Substitutions in a nanobody against a GNAT family acetyltransferase

The target is a GNAT family acetyltransferase from Cyanophyceae.

Target sequence: MVTIRPFQTQDIPAIAQLFHDTVHTINAQDYSPAQLRAWAPDDLYFRDWETRCHACFTYIAEEDTQILGFAELSPAGHIGCFYCHKDHQRRGIGRQLYQALLAQADQLQLSTLTVEASITAKPFFAALGFRILQAQQVQRHQQTLTNYRMIKQLR

Starting nanobody, numbered sequentially along the chain: EVQLVESGGRLVRTGGSLRLSCAASGFTSSIEYMGWFRQAPGKEREVVAAINWGRGSTWHADFVKGRFTISRDNAKNTVYLQMNSLKPEDTAVYYCAAALTTPGPLLKMYWGQGTQVTVSS

This is the structural model for those sequences.
Amino acid sequence: MVTIRPFQTQDIPAIAQLFHDTVHTINAQDYSPAQLRAWAPDDLYFRDWETRCHACFTYIAEEDTQILGFAELSPAGHIGCFYCHKDHQRRGIGRQLYQALLAQADQLQLSTLTVEASITAKPFFAALGFRILQAQQVQRHQQTLTNYRMIKQLR
Amino acid sequence: EVQLVESGGRLVRTGGSLRLSCAASGFTSSIEYMGWFRQAPGKEREVVAAINWGRGSTWHADFVKGRFTISRDNAKNTVYLQMNSLKPEDTAVYYCAAALTTPGPLLKMYWGQGTQVTVSS
């Protein structure tokens, strides 16, 4: 059974690997290999995961000690990372993670949620009631990637 | 019971500085985050800054533009907000908040009663 819990520092190796694997397999349907390498470099620790994940409300999806996904919510209602394990897609893990973020947003009395969704993730957030504010071009290491600024009104 | 007691709010002039404090007590689970929110008359409550309790990682709202700094003293269970270059727009009731672990999957938020900050021209 998949359970949702708060992030802990010992989760970092699994999260870093999950991020890289998911970007390079799931997001490959909408981005070129060069774009994927710019987004998720082979150096898994290109990003300070500890500082980033502790600076927001970060939730873990877990089953039998295996981490299957993670999601970040800033105190202002911005959804940062939102990734499900490449081998466990379509199990409702994304909706469970989203429900945890939504419950946290309610505790914070937030009026809106925002996200910068990849081409791949856009339909998922649209199904959750997010609408597109703007398509945008993001620069990463000599690569340009399209993503979408999306918003959901909570109250 | 969990109590968050804010102090330090007062009247200051534009350009002035002020330090808010919030002491936490009565908790039986672990503090994950503490933070500051504010609410001006006729406006919605908004987050000002937050700090991860164990690691000290911080988050600040864009509208404070490096003017406010959150910090903590874990030994005293106290969070601080150093407020510099104050503007009339910073006039609000400032609330301390804490997010505590629960037996369930979610963190529970607790709120203080607030401290009034008034910035005069």

Nothing here is measured; all structures and outcomes are computed predictions.

Step 1. With Thr101 to Arg and Met109 to Val, both in CDR3, the binder is predicted to hold the target far more tightly. Arg101 hydrogen bonds to the backbone of target Phe7, where threonine had no lasting contact. Val109 keeps methionine's backbone bond to target Gln107 and its packing against target Gln107 and Leu108. Either substitution could be responsible, and the variant carrying both becomes the incumbent.

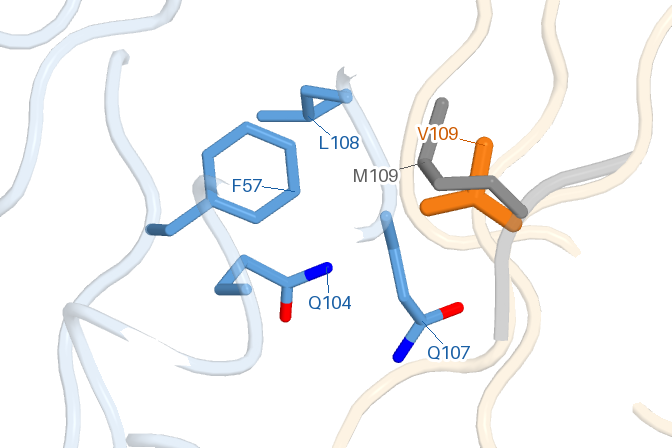
Met109 to Val beside target Phe57, Gln104, Gln107 and Leu108, with the old side chain gray, the new one orange and target residues blue. Throughout, dashed lines are the polar contacts of just the one model drawn; the description keeps to bonds found in a majority of the models.

Step 2. The modelled outcome of Ala99 to Ile and Leu107 to Gln, in CDR3, is a large loss of engagement. Ile99 meets target Phe57 as alanine did, but Gln107 gives up leucine's packing against target Pro6 and Phe57 and its backbone bonds to target Tyr59 and Gln104. A polar amide probably suits these nonpolar strand residues poorly.

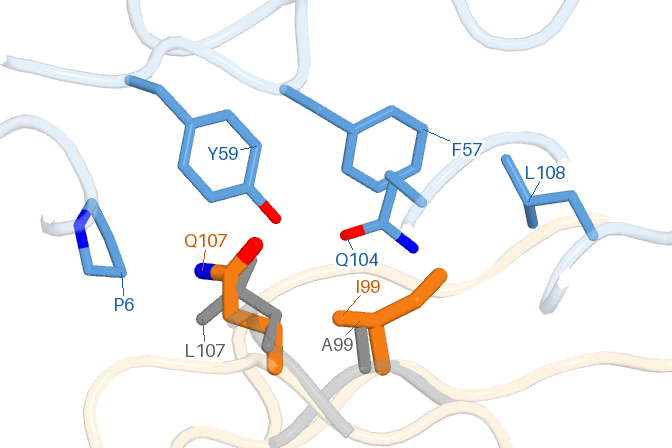
Leu107 to Gln and Ala99 to Ile near target Pro6, Phe57 and Tyr59.

Step 3. Under Arg101 to Asn and Leu106 to Phe, in CDR3, the interface is expected to become much weaker. Asn101 loses the bond to target Phe7. Leu106 lay against target Tyr59 and Ala100, whereas Phe106 rests on target Ala103, and neighbouring Leu107 leaves target Pro6. The bulky ring may displace the loop, though the two effects cannot be separated.

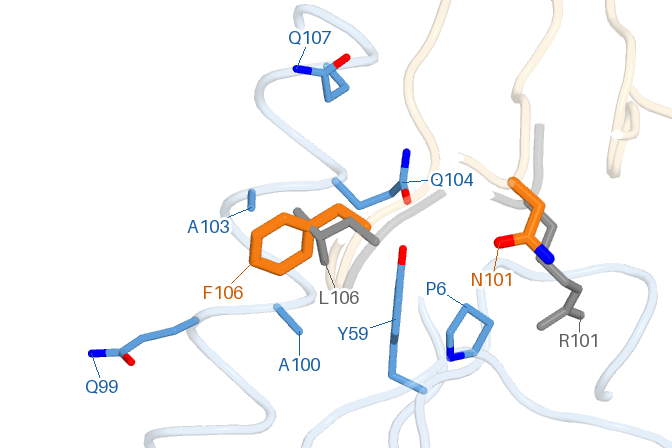
Leu106 to Phe and Arg101 to Asn near target Pro6, Tyr59, Ala100 and Ala103.

Step 4. The variant with Asn52 to Leu in CDR2 and Val109 to Asp in CDR3 shows far poorer predicted binding. It cannot be placed reliably on the target, so its contacts are unknown. Leucine lacks the amide with which Asn52 can bond to target His54, and aspartate would bring a charge against target Leu108. Either could do the damage.

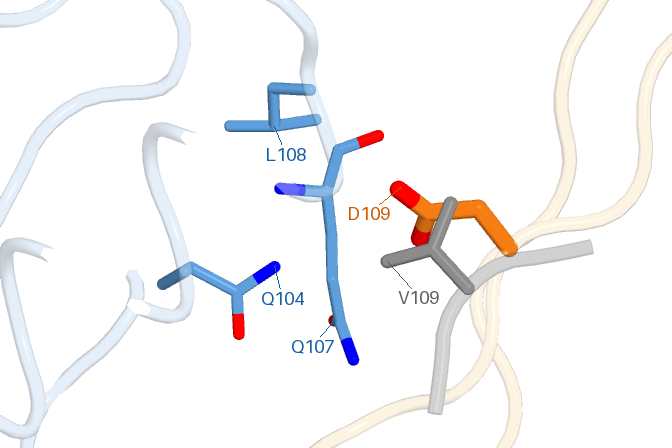
Val109 to Asp with target Gln104, Gln107 and Leu108.

Step 5. Where Ser57 to Val is made in CDR2, the computed affinity climbs. Serine only grazed target Ala55, while valine sits against target Thr51, His54 and Ala55. Its branched, nonpolar side chain seems to cover this helix better, outweighing a lost salt bridge between binder Glu44 and target Arg155. Val57 joins the incumbent.

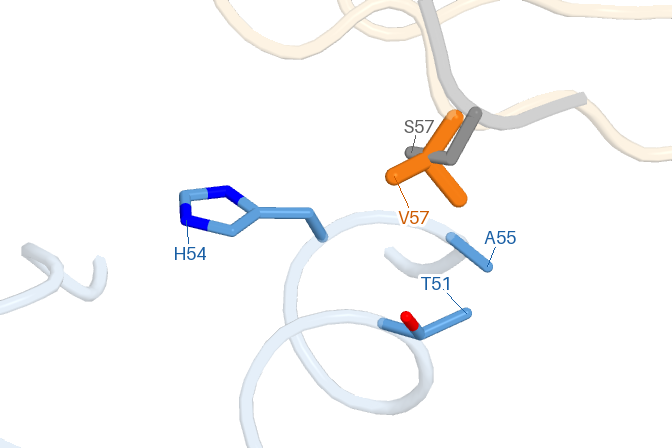
Ser57 to Val beside target Thr51, His54 and Ala55.

Step 6. With Tyr33 to Gln in CDR1 and Asn52 to Met in CDR2, the binder is predicted to bind less tightly. Gln33 retains tyrosine's contacts with target Cys56 and Phe57 but lets go of target His54. Met52 still touches that histidine, without asparagine's hydrogen bond. A looser hold on it plausibly explains the decline.

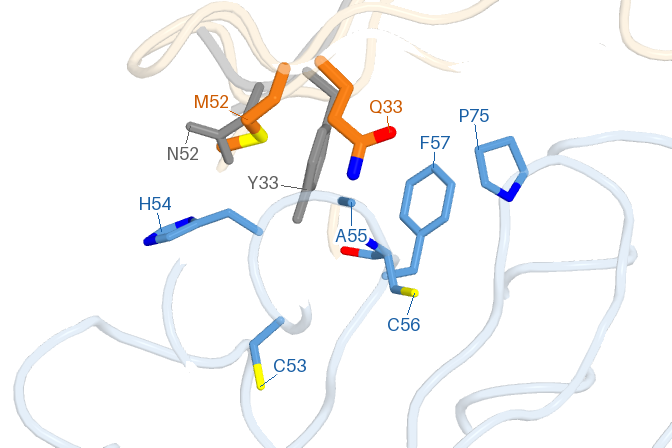
Tyr33 to Gln and Asn52 to Met near target His54, Cys56 and Phe57.

Step 7. For Tyr33 to Glu with Val57 to Gly, the computed outcome is a large loss. Glu33 only skims the surface where tyrosine packed against target His54 and Phe57, and glycine has no side chain to lay on the target helix. Stripping two adjacent patches of their packing is the likely cost.

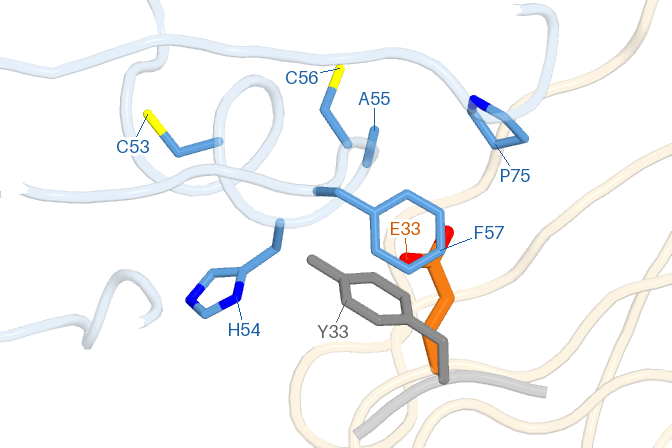
Tyr33 to Glu beside target His54, Cys56 and Phe57.

Step 8. Under Pro105 to Ile in CDR3, the modelled interface becomes neither clearly stronger nor weaker. Isoleucine settles against target Ile4, which proline hardly reached. Meanwhile binder Leu106 shifts from target Tyr59 and Ala100 to target Ala103 and Gln107. This looks like an even trade, and the incumbent stays.

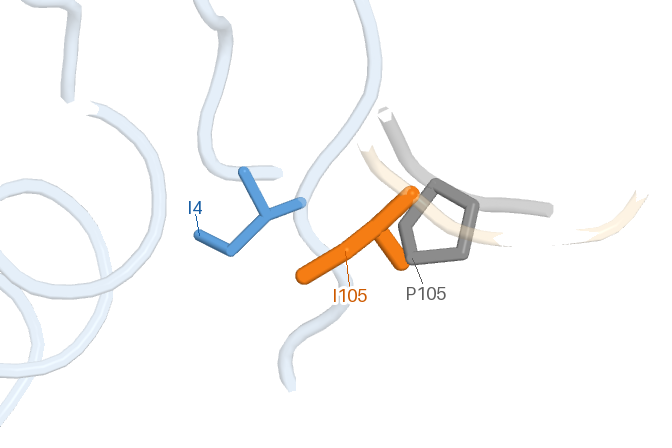
Pro105 to Ile beside target Ile4.

Step 9. The variant with Tyr33 to Met and, in CDR2, Ala50 to Glu shows essentially unchanged predicted binding. Met33 loses tyrosine's hydrogen bonds to the target backbone but lies against target Cys56 and Phe57. Glu50 keeps alanine's contact with target Pro75 and also reaches target Phe57. Packing may make up for the missing bonds. Neither substitution is kept.

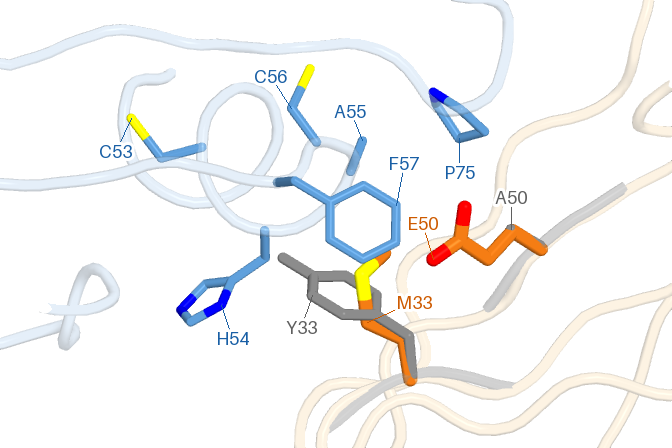
Tyr33 to Met and Ala50 to Glu near target Cys56, Phe57 and Pro75.

Step 10. Where Val57 to Gln and Leu107 to Asn are made, the predicted affinity falls steeply. Gln57 still meets target Thr51 and Ala55 but misses target His54. Asn107 loses the packing against target Pro6 and Phe57, echoing step 2 and again suggesting that this position needs a hydrophobic side chain.

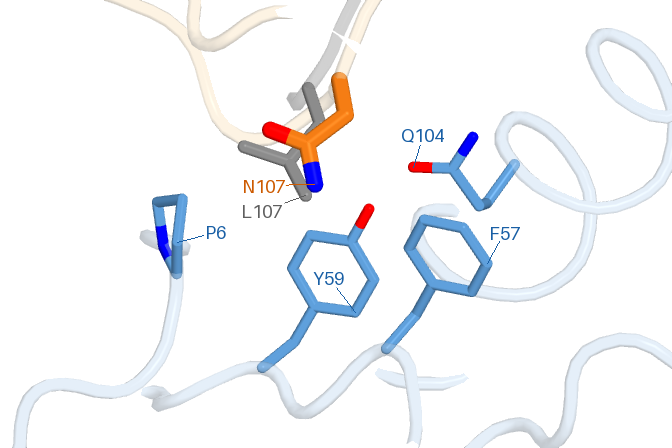
Leu107 to Asn with target Pro6, Phe57, Tyr59 and Gln104.

Step 11. With Tyr33 to Phe and Val57 to Ser, the binder is predicted to bind about as tightly. Phe33 has no hydroxyl to bond with, yet lies along target His54 through Phe57, while Ser57 merely brushes target Thr51. Since serine trails valine in step 5, phenylalanine may be offsetting a loss. The incumbent is retained.

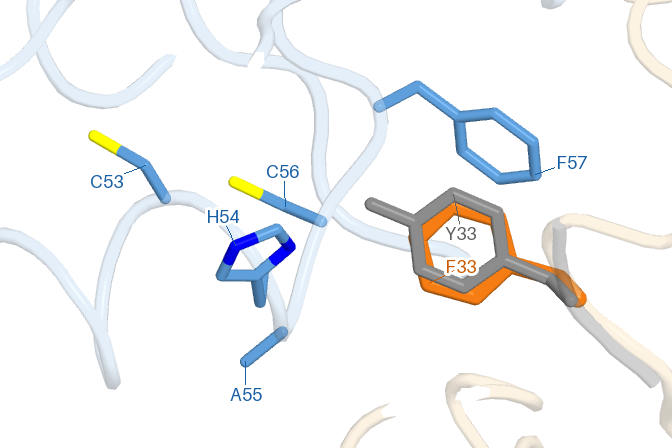
Tyr33 to Phe beside target His54, Ala55, Cys56 and Phe57.

Step 12. The modelled result of Asn52 to Asp and Leu107 to Asp is a large loss of engagement. The binder adopts a different pose, with Asp52 faintly touching target Ala76 and Asp107 just reaching target Arg47 and Arg52. The original pose would put a carboxylate against target Pro6 and Phe57, which is probably too costly.

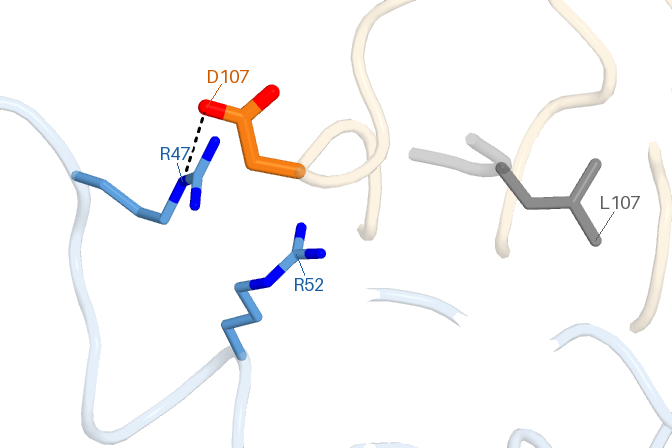
Leu107 to Asp near target Arg47 and Arg52, with the old binder laid onto the new pose.

Step 13. Under Trp59 to Gln in CDR2, the interface is expected to stay about as strong. Tryptophan's packing on the target loop at Pro75 and Ala76 gives way to a hydrogen bond with the backbone of target Ala55. The position apparently accepts either kind of contact, and the incumbent keeps Trp59.

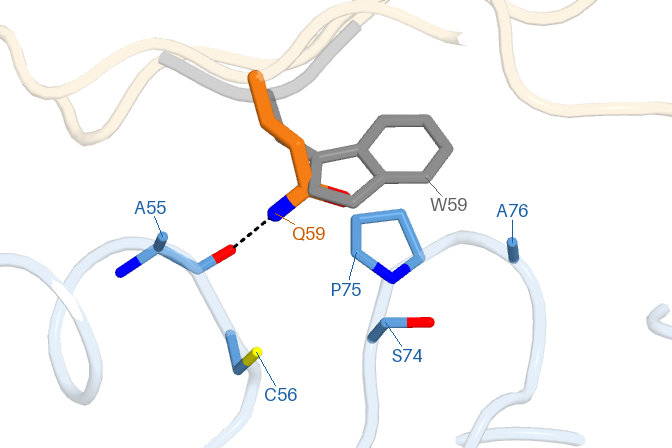
Trp59 to Gln beside target Ala55, Pro75 and Ala76.

Step 14. The Arg101 to Lys variant shows much the same computed binding. In this incumbent Arg101 only grazes target Pro6, Phe7 and Gln8, and lysine finds no stable partner. The arginine bond seen in step 1 thus looks dispensable, although this exchange does not test the positive charge. Arg101 stays.

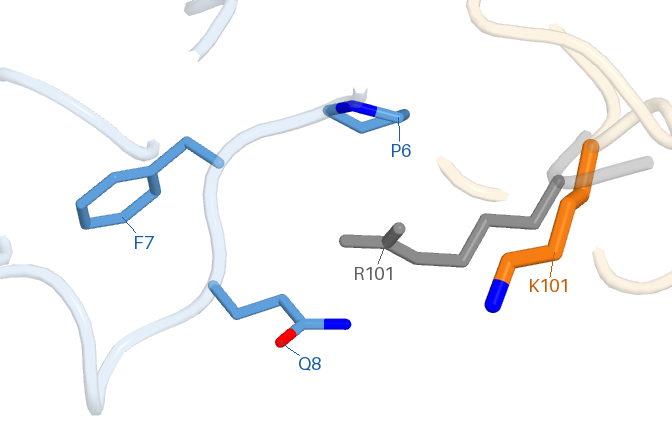
Arg101 to Lys near target Pro6, Phe7 and Gln8.

Step 15. Where Arg101 to Tyr and Leu107 to Tyr are made, the predicted affinity drops. Tyr101 gains contact with target Pro6, and Tyr107 covers target Pro6, Phe57 and Gln104. However, Leu107's backbone bonds to target Tyr59 and Gln107 give way to one with target Gln104, and binder Leu106 leaves target Tyr59 and Ala100. The larger rings may seat CDR3 less well.

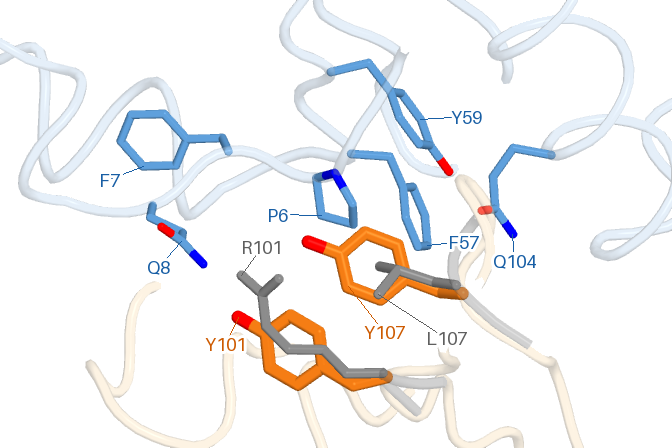
Leu107 to Tyr and Arg101 to Tyr near target Pro6, Phe57, Tyr59 and Gln104.

Step 16. With Tyr33 to Leu in CDR1 and Lys108 to Phe in CDR3, the binder is predicted to bind far less tightly. Tyr33 held target His54, Cys56 and Phe57, while Lys108 scarcely met target Gln107. No dependable pose emerges for the variant, so contacts cannot explain the loss.

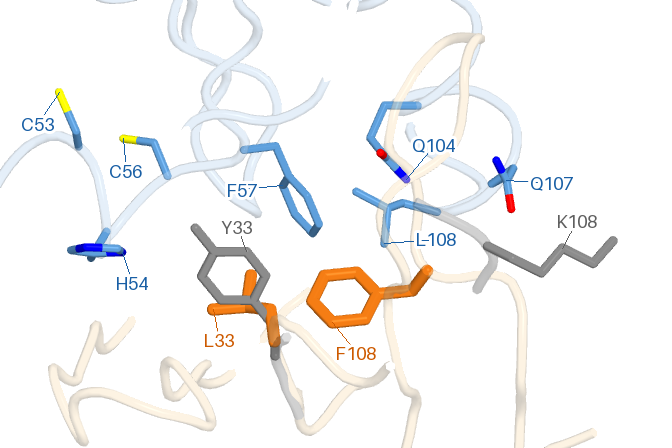
Tyr33 to Leu and Lys108 to Phe near target His54, Phe57 and Gln107, with the variant laid onto the earlier design's pose.

Step 17. The computed outcome of Tyr33 to Phe and Leu106 to Val is an improvement. Phe33 rests against target His54, Cys56 and Phe57 without tyrosine's hydrogen bonds. Val106 exchanges target Tyr59 and Ala100 for Ala103 and Gln104 on the target helix, and binder Pro105 takes up target Tyr59. Step 11 hints that phenylalanine helps, but neither substitution is tested alone. Both enter the incumbent.

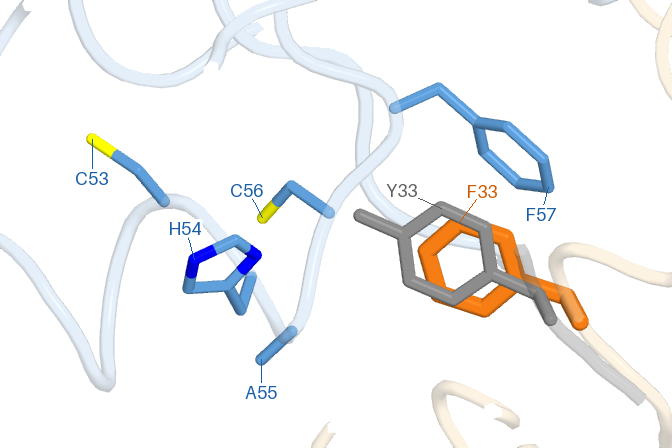
Tyr33 to Phe with target His54, Cys56 and Phe57.

Step 18. Under Asn52 to Phe and Val106 to Leu, the predicted interface is about equally strong. Phe52 trades asparagine's bond to the backbone of target His54 for broad packing over target His54 through Phe57 and target Pro75. Leu106 returns to target Tyr59 and Ala100. The substitutions may each be neutral or may cancel, and neither is carried forward.

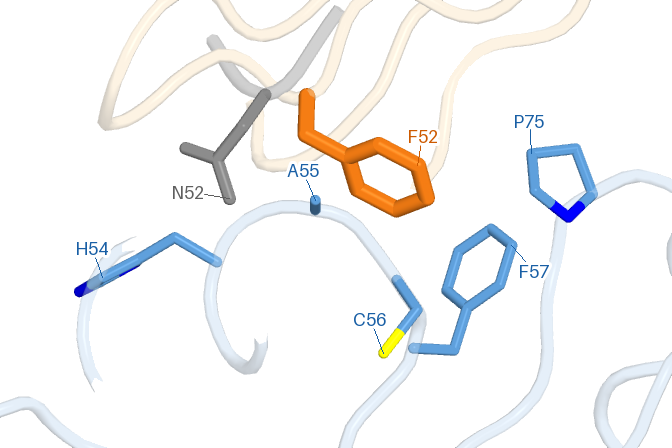
Asn52 to Phe beside target His54, Phe57 and Pro75.

The best design overall is the incumbent from step 17, predicted to bind far better than the start. It carries Tyr33 to Phe, Ser57 to Val, Thr101 to Arg, Leu106 to Val and Met109 to Val.

Final sequence: EVQLVESGGRLVRTGGSLRLSCAASGFTSSIEFMGWFRQAPGKEREVVAAINWGRGVTWHADFVKGRFTISRDNAKNTVYLQMNSLKPEDTAVYYCAAALRTPGPVLKVYWGQGTQVTVSS

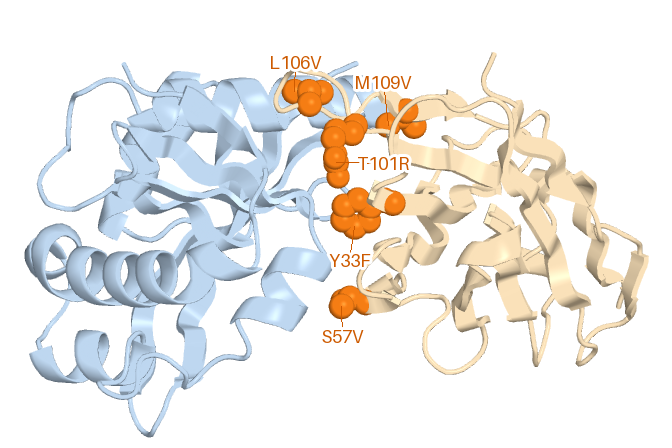
The whole final complex, with the target pale blue, the binder pale orange and the side chains that differ from the start as orange spheres.

The predictions favor a binder that covers this target mainly with nonpolar side chains. Around target His54 and Phe57, they favor valine at binder position 57, the only gain traced to a single substitution, and an aromatic ring at 33, whose hydroxyl appears unnecessary. Methionine at 33 is tolerated alongside Glu50, whereas variants with glutamine, glutamate or leucine there fare worse. Binder position 52 is served by asparagine bonding to target His54, or possibly by phenylalanine packing over it.

In CDR3, the predictions favor Leu107 against target Phe57, valine or leucine at 106, and Val109 against target Leu108, with backbone hydrogen bonds tying the loop to target Gln104 and Gln107. Binder positions 59, 101 and 105 each tolerate the single substitution tried. The things to avoid, all inferred from paired substitutions, are polar or charged residues at 107, aspartate at 52 or 109, glycine at 57, and bulky rings at 106, 107 or 108.